# Fitting a minibinder to a Bacillaceae DUF1292 protein

The starting design is an 89-residue minibinder that pairs one of its strands with a DUF1292 domain-containing protein from Bacillaceae and lays aromatic side chains across the neighbouring surface.

Target sequence: MEKVKVGEIFTLIGEDDQEQDIEVLATLTLEGNDYAAVAFADDVREQSQEDMDIFFLKVDSEGDLTGIDDDNEFAKVSTAFSENMG

Starting binder sequence: SLSARYRVEIDVFRFNGLVWVFIVVRADDPDVDLRRKRLRLFVIDENGRLLRRVERPFYYKPKLNEGAAFLALKKIPPGDIRAFVEVLN

The two are predicted to dock like this:
Amino acid sequence: MEKVKVGEIFTLIGEDDQEQDIEVLATLTLEGNDYAAVAFADDVREQSQEDMDIFFLKVDSEGDLTGIDDDNEFAKVSTAFSENMG
Amino acid sequence: SLSARYRVEIDVFRFNGLVWVFIVVRADDPDVDLRRKRLRLFVIDENGRLLRRVERPFYYKPKLNEGAAFLALKKIPPGDIRAFVEVLN
Repeated sequence: MEKVKVGEIFTLIGEDDQEQDIEVLATLTLEGNDYAAVAFADDVREQSQEDMDIFFLKVDSEGDLTGIDDDNEFAKVSTAFSENMG
Repeated sequence: SLSARYRVEIDVFRFNGLVWVFIVVRADDPDVDLRRKRLRLFVIDENGRLLRRVERPFYYKPKLNEGAAFLALKKIPPGDIRAFVEVLN
């Protein structure tokens, strides 16, 4: 199964080998590609007082999350999320 | 003197128990550098009561004079809300 689902947690390896978990909050398919809206998992937890910064990522062919490098693609994706979620 | 003028697009909606806010800002002057600026978001209820004040950098900056930030806000009471944004130095 290559499809990413809401609630799924991915671990990013950052600087100094620090692990940072992200959690998928929403997904959509646009023009044959799958995308996810994610937040840092620590911010999603109910006990956290932090408002969540949201990032949009693209699902690659192996089921991993990657950045959206094209500005036009990014704009289409962010607009699609607001239209499908609001 | 001329102050920077900004075009601000804000989309606010409720999803999965959170209030999502999508903010896009463009300065009319293409030489204004949003990398050095922050936004301040205000969320108010239908009676004008302040529900949330948040300050953030612009996380996505496709051009010098354009920036965006996307947030999901916890524990905003149900009901009609509005949002507006200031651009800070």

Binder Phe70 and Ala72 form backbone hydrogen bonds with target Ile54 and Met52. The binder's Phe13, Trp20 and Phe22 cover a largely hydrophobic patch, while its Arg52 and Arg56 form salt bridges with target Asp51 and Asp53.

All structures and outcomes here are computed rather than measured, with each change judged by how a prediction model rates the interface. Each candidate is built on the baseline, the best design so far, and compared with it. Residues belong to the binder unless marked as the target's.

## The aromatic face and the pairing strand

The first candidate is Phe15→Val/Phe22→Tyr/Phe70→Ile. Phe15 touches target Met85, while Phe22 and Phe70 both reach target Phe56 and Ser78. The modelled interface deteriorates sharply. No reliable binding arrangement emerges, so contacts cannot show which replacement is responsible.

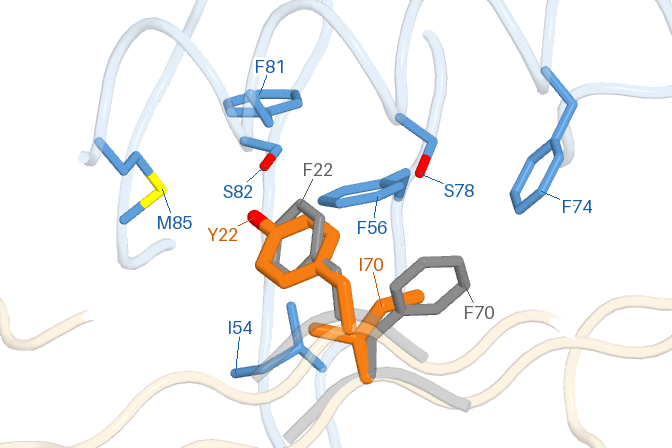
Phe70→Ile and Phe22→Tyr near target Ile54, Phe56 and Ser78, with old side chains gray, new ones orange and target residues blue. The close-ups each come from a single predicted structure, whose polar contacts are dashed; the text follows the consensus of the predictions, so the two can differ.

Phe70→Leu changes only the ring lying against target Ile54, Phe56, Phe74 and Ser78. The modelled interface deteriorates. Leucine keeps the backbone bond and the hydrophobic neighbours but misses target Ser78, suggesting that shape and reach matter here as well as greasiness.

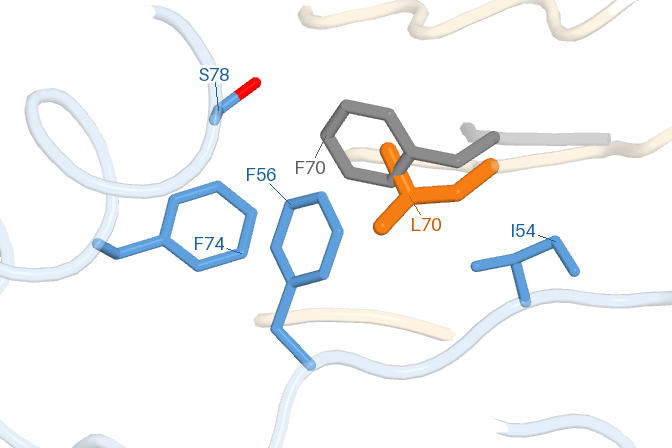
Phe70→Leu among target Ile54, Phe56, Phe74 and Ser78.

Asp11→Leu/Phe70→Ile/Leu73→Asn alters the same ring, along with Asp11, which hydrogen-bonds to target Ser82, and Leu73, which rests on target Asp51. The result is a large deterioration in the modelled interface. The binder's placement becomes too uncertain to suggest a cause.

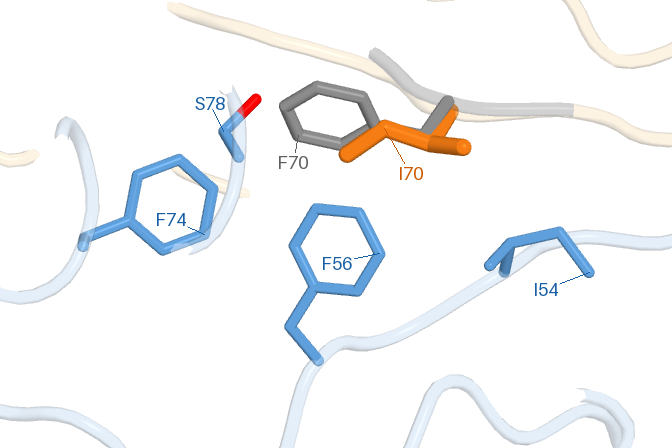
Phe70→Ile beside target Ile54, Phe56, Phe74 and Ser78.

Tyr60→Phe changes a residue that touches target Phe74 and hydrogen-bonds to target Asp71. Here the modelled interface deteriorates. The ring contact survives but the hydrogen bond goes, so the hydroxyl probably earns its place by engaging the acidic side chain.

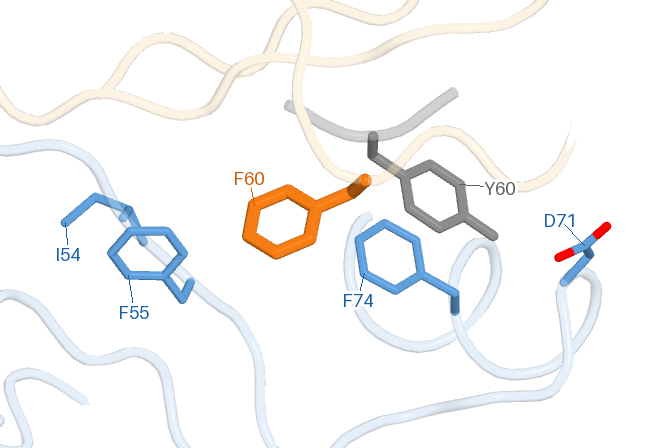
Tyr60→Phe near target Asp71 and Phe74.

Next comes Phe13→Tyr/Phe70→Leu/Ala72→Val. Phe13 lies over target Ser82, Met85 and Gly86, while the other two residues pair with the target's backbone. The modelled interface deteriorates severely, leaving no dependable pose. Leu70 alone is less damaging, which suggests that one or both companions add to the harm.

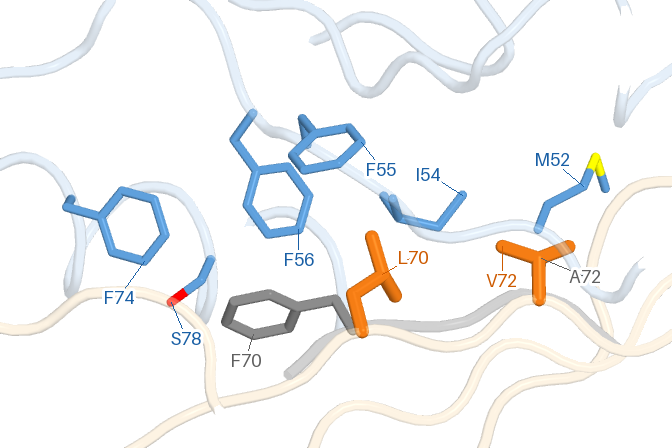
Phe70→Leu and Ala72→Val, laid onto the earlier design's pose, near target Met52, Ile54 and Phe56.

## Along the acidic rim

In Trp20→Phe/Arg52→Tyr/Tyr59→Asn, the original tryptophan touches target Leu25, Ala37, Ile54 and Met85, while Arg52 and Tyr59 engage target Asp51 and Asp53, respectively. The modelled interface deteriorates greatly. Phe20 falls short of target Ala37, Tyr52 trades the salt bridge for a hydrogen bond, and Asn59 only grazes the surface. Any of these could contribute.

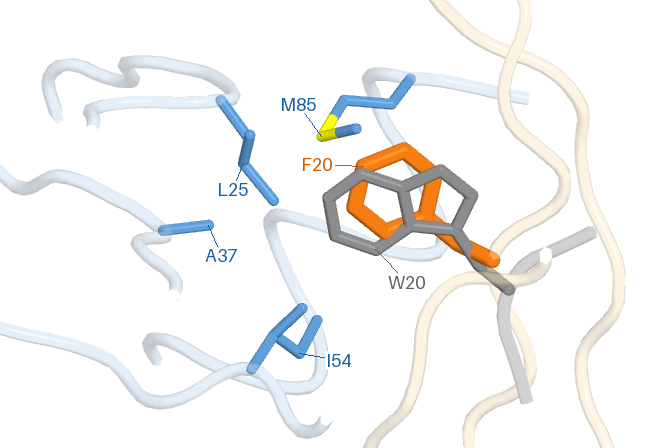
Trp20→Phe among target Leu25, Ala37, Ile54 and Met85.

Leu73→Asp replaces the side chain resting on target Asp51, and the modelled interface deteriorates. The new carboxylate sits against target Glu50 and Asp51, and Arg52 loses its salt bridge. Repulsion between like charges is the likely reason.

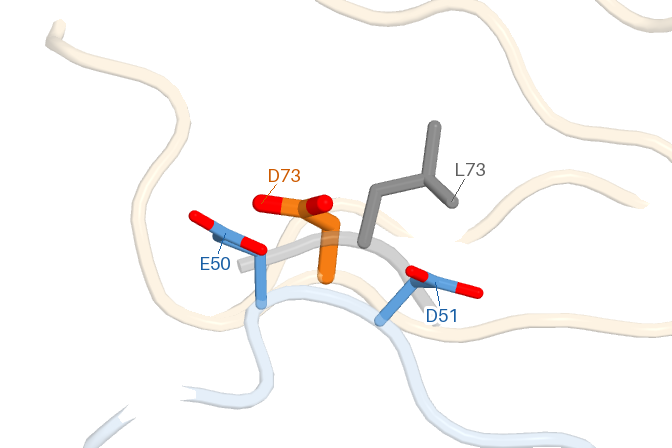
Leu73→Asp beside target Glu50 and Asp51.

Lys61→Leu changes a strand residue with no consistent target contact. The modelled interface improves, and this candidate becomes the baseline. Leu61 settles against target Asp71 and Phe74, and the backbone of Lys63 bonds to that aspartate. Tyr59 exchanges target Asp53 for target Phe74. Better hydrophobic cover around this target ring plausibly outweighs the contacts given up.

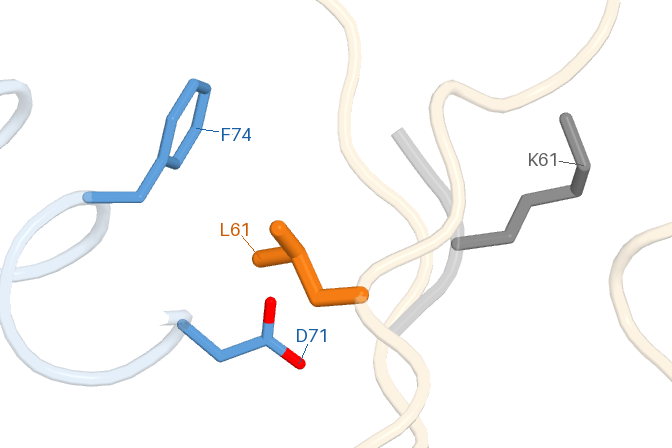
Lys61→Leu beside target Asp71 and Phe74.

## Against the target's C-terminal helix

With Leu61 carried forward, Phe70→Asn revisits the ring that spans from target Ile54 and Phe56 to the target's helical Phe74 and Ser78. The modelled interface deteriorates. Asparagine preserves the backbone pairing but loses both helix contacts, probably because it is too short to bridge the gap.

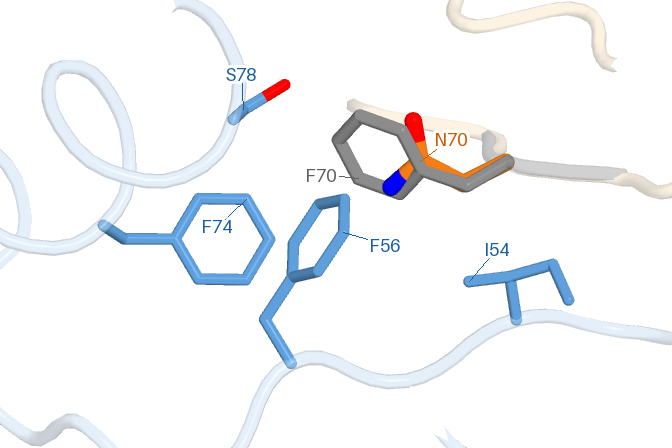
Phe70→Asn among target Ile54, Phe56, Phe74 and Ser78.

Phe13→Arg/Arg52→His/Leu73→Ala changes the ring over the helix's end and two residues touching target Asp51. This combination makes the modelled interface deteriorate. Arg13 bonds to the backbone of target Ser82 without reproducing the ring's packing, His52 hydrogen-bonds to target Asp51, and Ala73 makes only glancing contact. Lost nonpolar surface may be to blame, though the replacements cannot be separated.

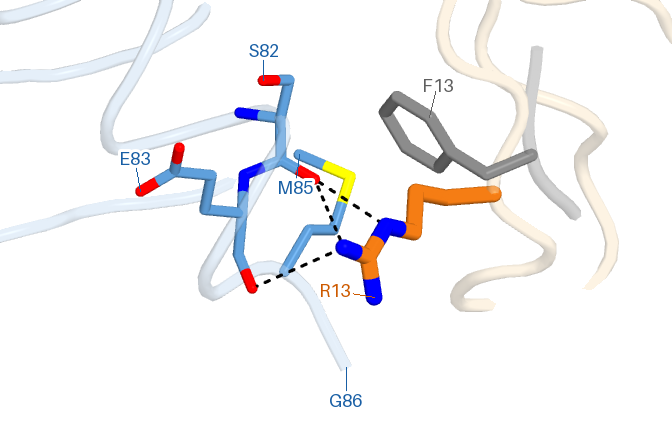
Phe13→Arg near target Ser82, Met85 and Gly86.

Phe13→Tyr adds a hydroxyl to the ring covering target Ser82, Met85 and Gly86. The modelled interface deteriorates steeply. Tyrosine keeps those neighbours and even adds hydrogen bonding to target Ser82, while Phe22 shifts from target Ser78 to target Met85. The contacts do not explain so large a loss.

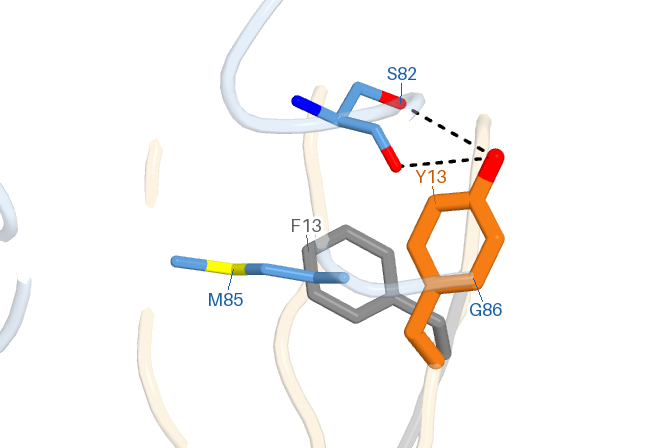
Phe13→Tyr over target Ser82, Met85 and Gly86.

Phe22→Ile/Pro62→His/Phe70→Gln replaces two rings that bridge target Phe56 and the helix, plus a loop proline that brushes target Asp71. A large deterioration of the modelled interface follows. His62 gains a hydrogen bond to that aspartate, but neither Ile22 nor Gln70 packs against the helix, which likely costs more.

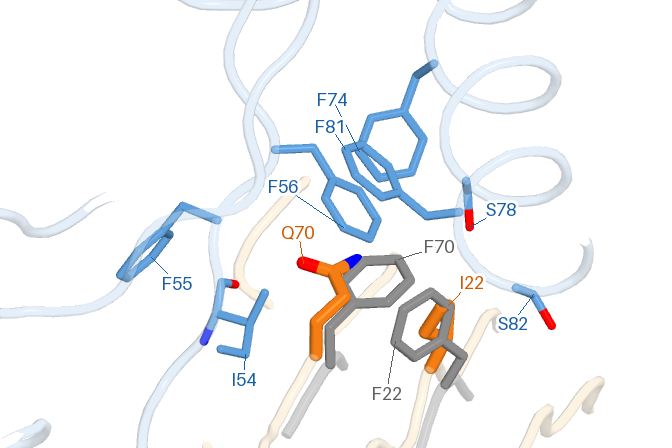
Phe70→Gln and Phe22→Ile near target Phe56, Phe74, Ser78 and Phe81.

## The binder's loops and adjoining strands

Lys75→Asn alters a loop residue with no regular partner on the target. The modelled interface is essentially unchanged, so the baseline stays. Asn75 hydrogen-bonds to target Gln49 while Leu64 loses a backbone bond to target Asp71, possibly an even trade.

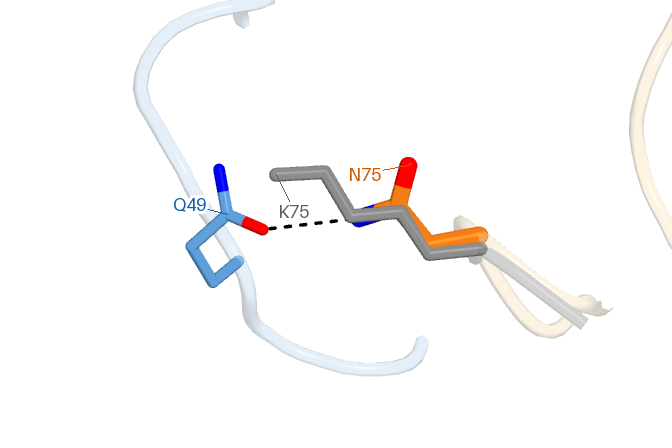
Lys75→Asn beside target Gln49.

Leu2→Val sits near the binder's N-terminus, where leucine makes no lasting target contact. The modelled interface holds about level, and the replacement is not kept. Valine also stays clear of the target, presumably explaining the indifference.

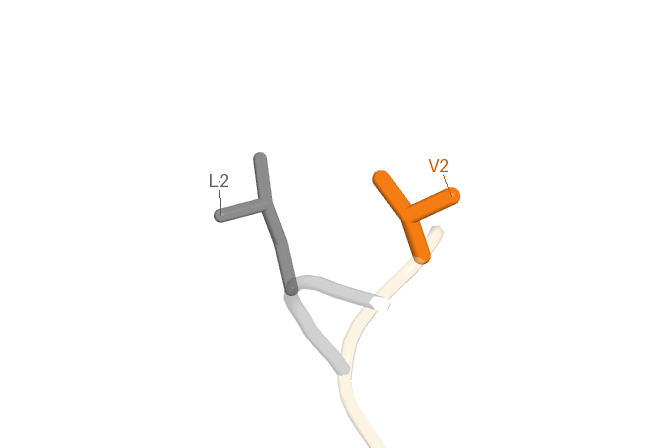
Leu2→Val, with the old binder laid onto the new pose and no target residue near enough to draw.

Phe13→Trp/Phe70→Ser/Lys74→Arg changes two helix-facing rings and a lysine that hydrogen-bonds to the backbone of target Asp43, Arg45 and Ser48. The modelled interface deteriorates heavily. Arg74 still finds backbone partners, but Trp13 misses target Gly86 and Ser70 loses the helix. The serine resembles Asn70 in that respect, although its share of the damage is unknown.

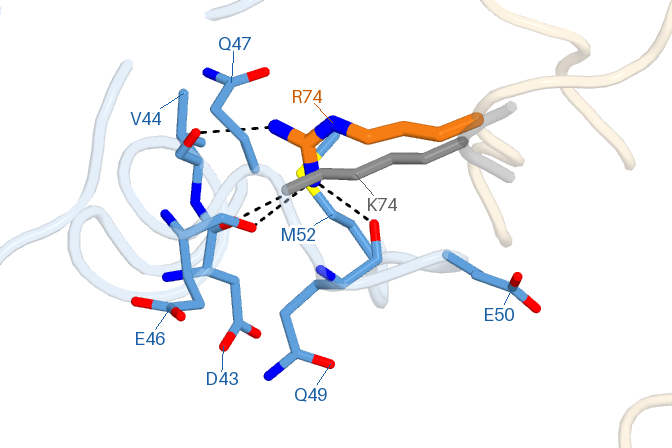
Lys74→Arg near target Asp43, Val44, Gln49 and Glu50.

Phe15→Tyr/Arg52→His/Phe70→His replaces the ring on target Met85, the arginine paired with target Asp51, and the ring between target Ile54 and the helix. The modelled interface improves, and all three replacements join Leu61 in the baseline.

Tyr15 stays on target Met85. His52 lies against target Glu50 and hydrogen-bonds to target Asp51, which gains a salt bridge from Arg56. His70 keeps the backbone pairing, touches target Ile54, Phe56 and Phe74, and hydrogen-bonds to target Ser78. A flat ring with a polar nitrogen may suit this hydrophobic site bordered by a serine, but no candidate isolates its contribution.

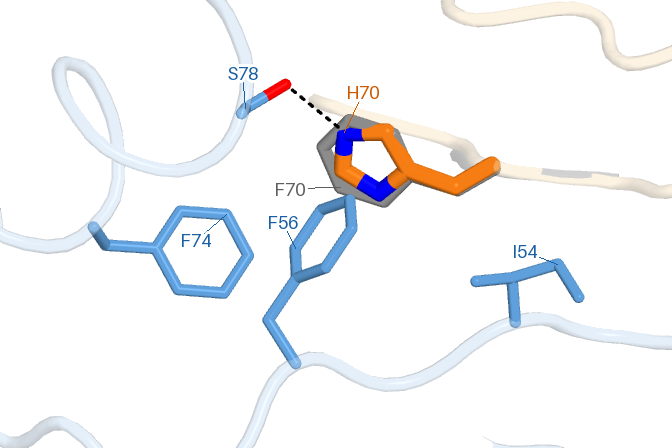
Phe70→His among target Ile54, Phe56, Phe74 and Ser78.

Leu71→Thr changes a pairing-strand residue that only skims target Asp51 through Ile54. The modelled interface deteriorates. Threonine makes similarly faint contact, but His70 loses target Phe74 and Arg56 loses its bridge to target Asp51. Leucine may therefore help indirectly, by positioning its neighbours.

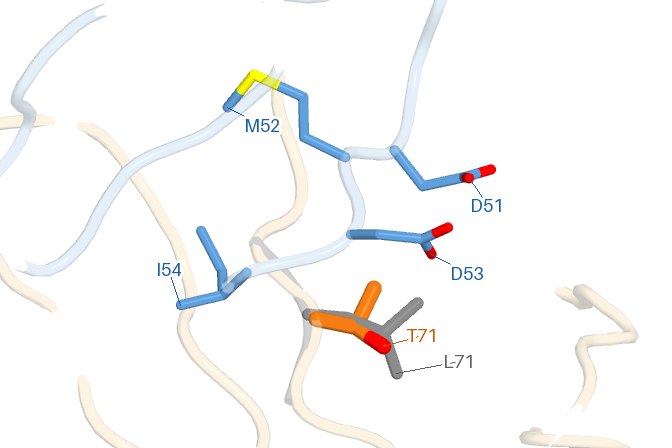
Leu71→Thr alongside target Asp51, Met52, Asp53 and Ile54.

Lys75→Asn returns on this baseline, where the lysine hydrogen-bonds to the backbone of target Gln47. The modelled interface stays much the same, and lysine is retained. Asparagine finds no steady partner, suggesting that this peripheral bond contributes little.

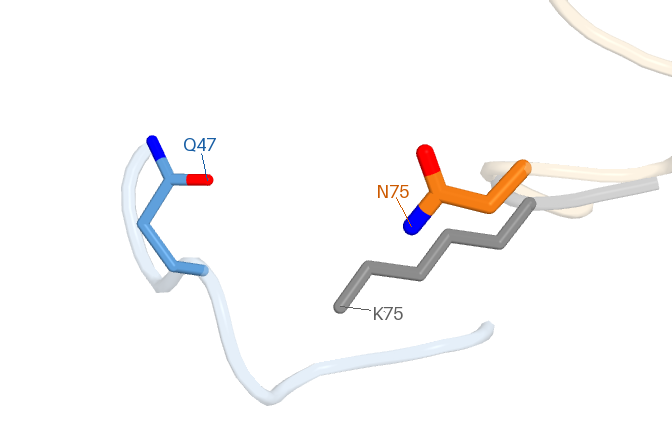
Lys75→Asn near target Gln47.

## The whole interface

The best design carries Phe15→Tyr/Arg52→His/Lys61→Leu/Phe70→His. Its modelled interface improves greatly on the starting one, and its pose is predicted with confidence.

Final binder sequence: SLSARYRVEIDVFRYNGLVWVFIVVRADDPDVDLRRKRLRLFVIDENGRLLHRVERPFYYLPKLNEGAAHLALKKIPPGDIRAFVEVLN

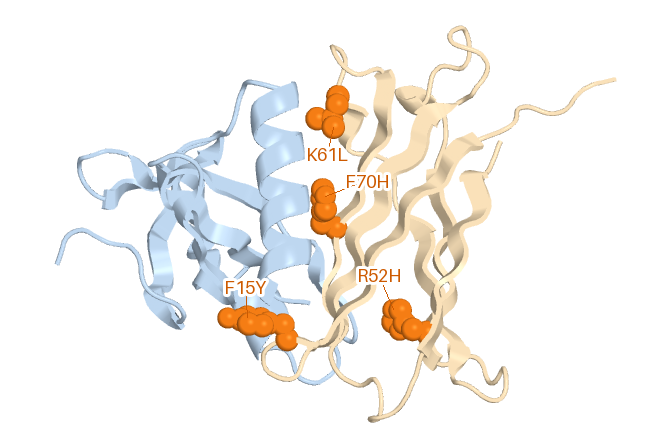
The final complex, with the target pale blue, the binder pale orange and side chains that differ from the start as orange spheres.

The predictions favor a binder that pairs its backbone with target Ile54 and Met52 through positions 70 and 72, then covers the adjacent hydrophobic surface with Phe13, Trp20 and Phe22. Position 70 appears to need a ring reaching both target Phe74 and Ser78: phenylalanine, or histidine in the company of Tyr15 and His52. Leucine at 61, against target Asp71 and Phe74, is the one replacement predicted to help on its own.

At the acidic rim, the favored design offers hydrogen-bond donors and positive charge, with His52 and Arg56 meeting carboxylates and Lys74 meeting the target's backbone. Positions 2 and 75 tolerate the replacements tried. The predictions argue against an acid at 73, non-aromatic side chains at 70, tyrosine at 13, threonine at 71 and, at least in the starting design, removing the hydroxyl of Tyr60.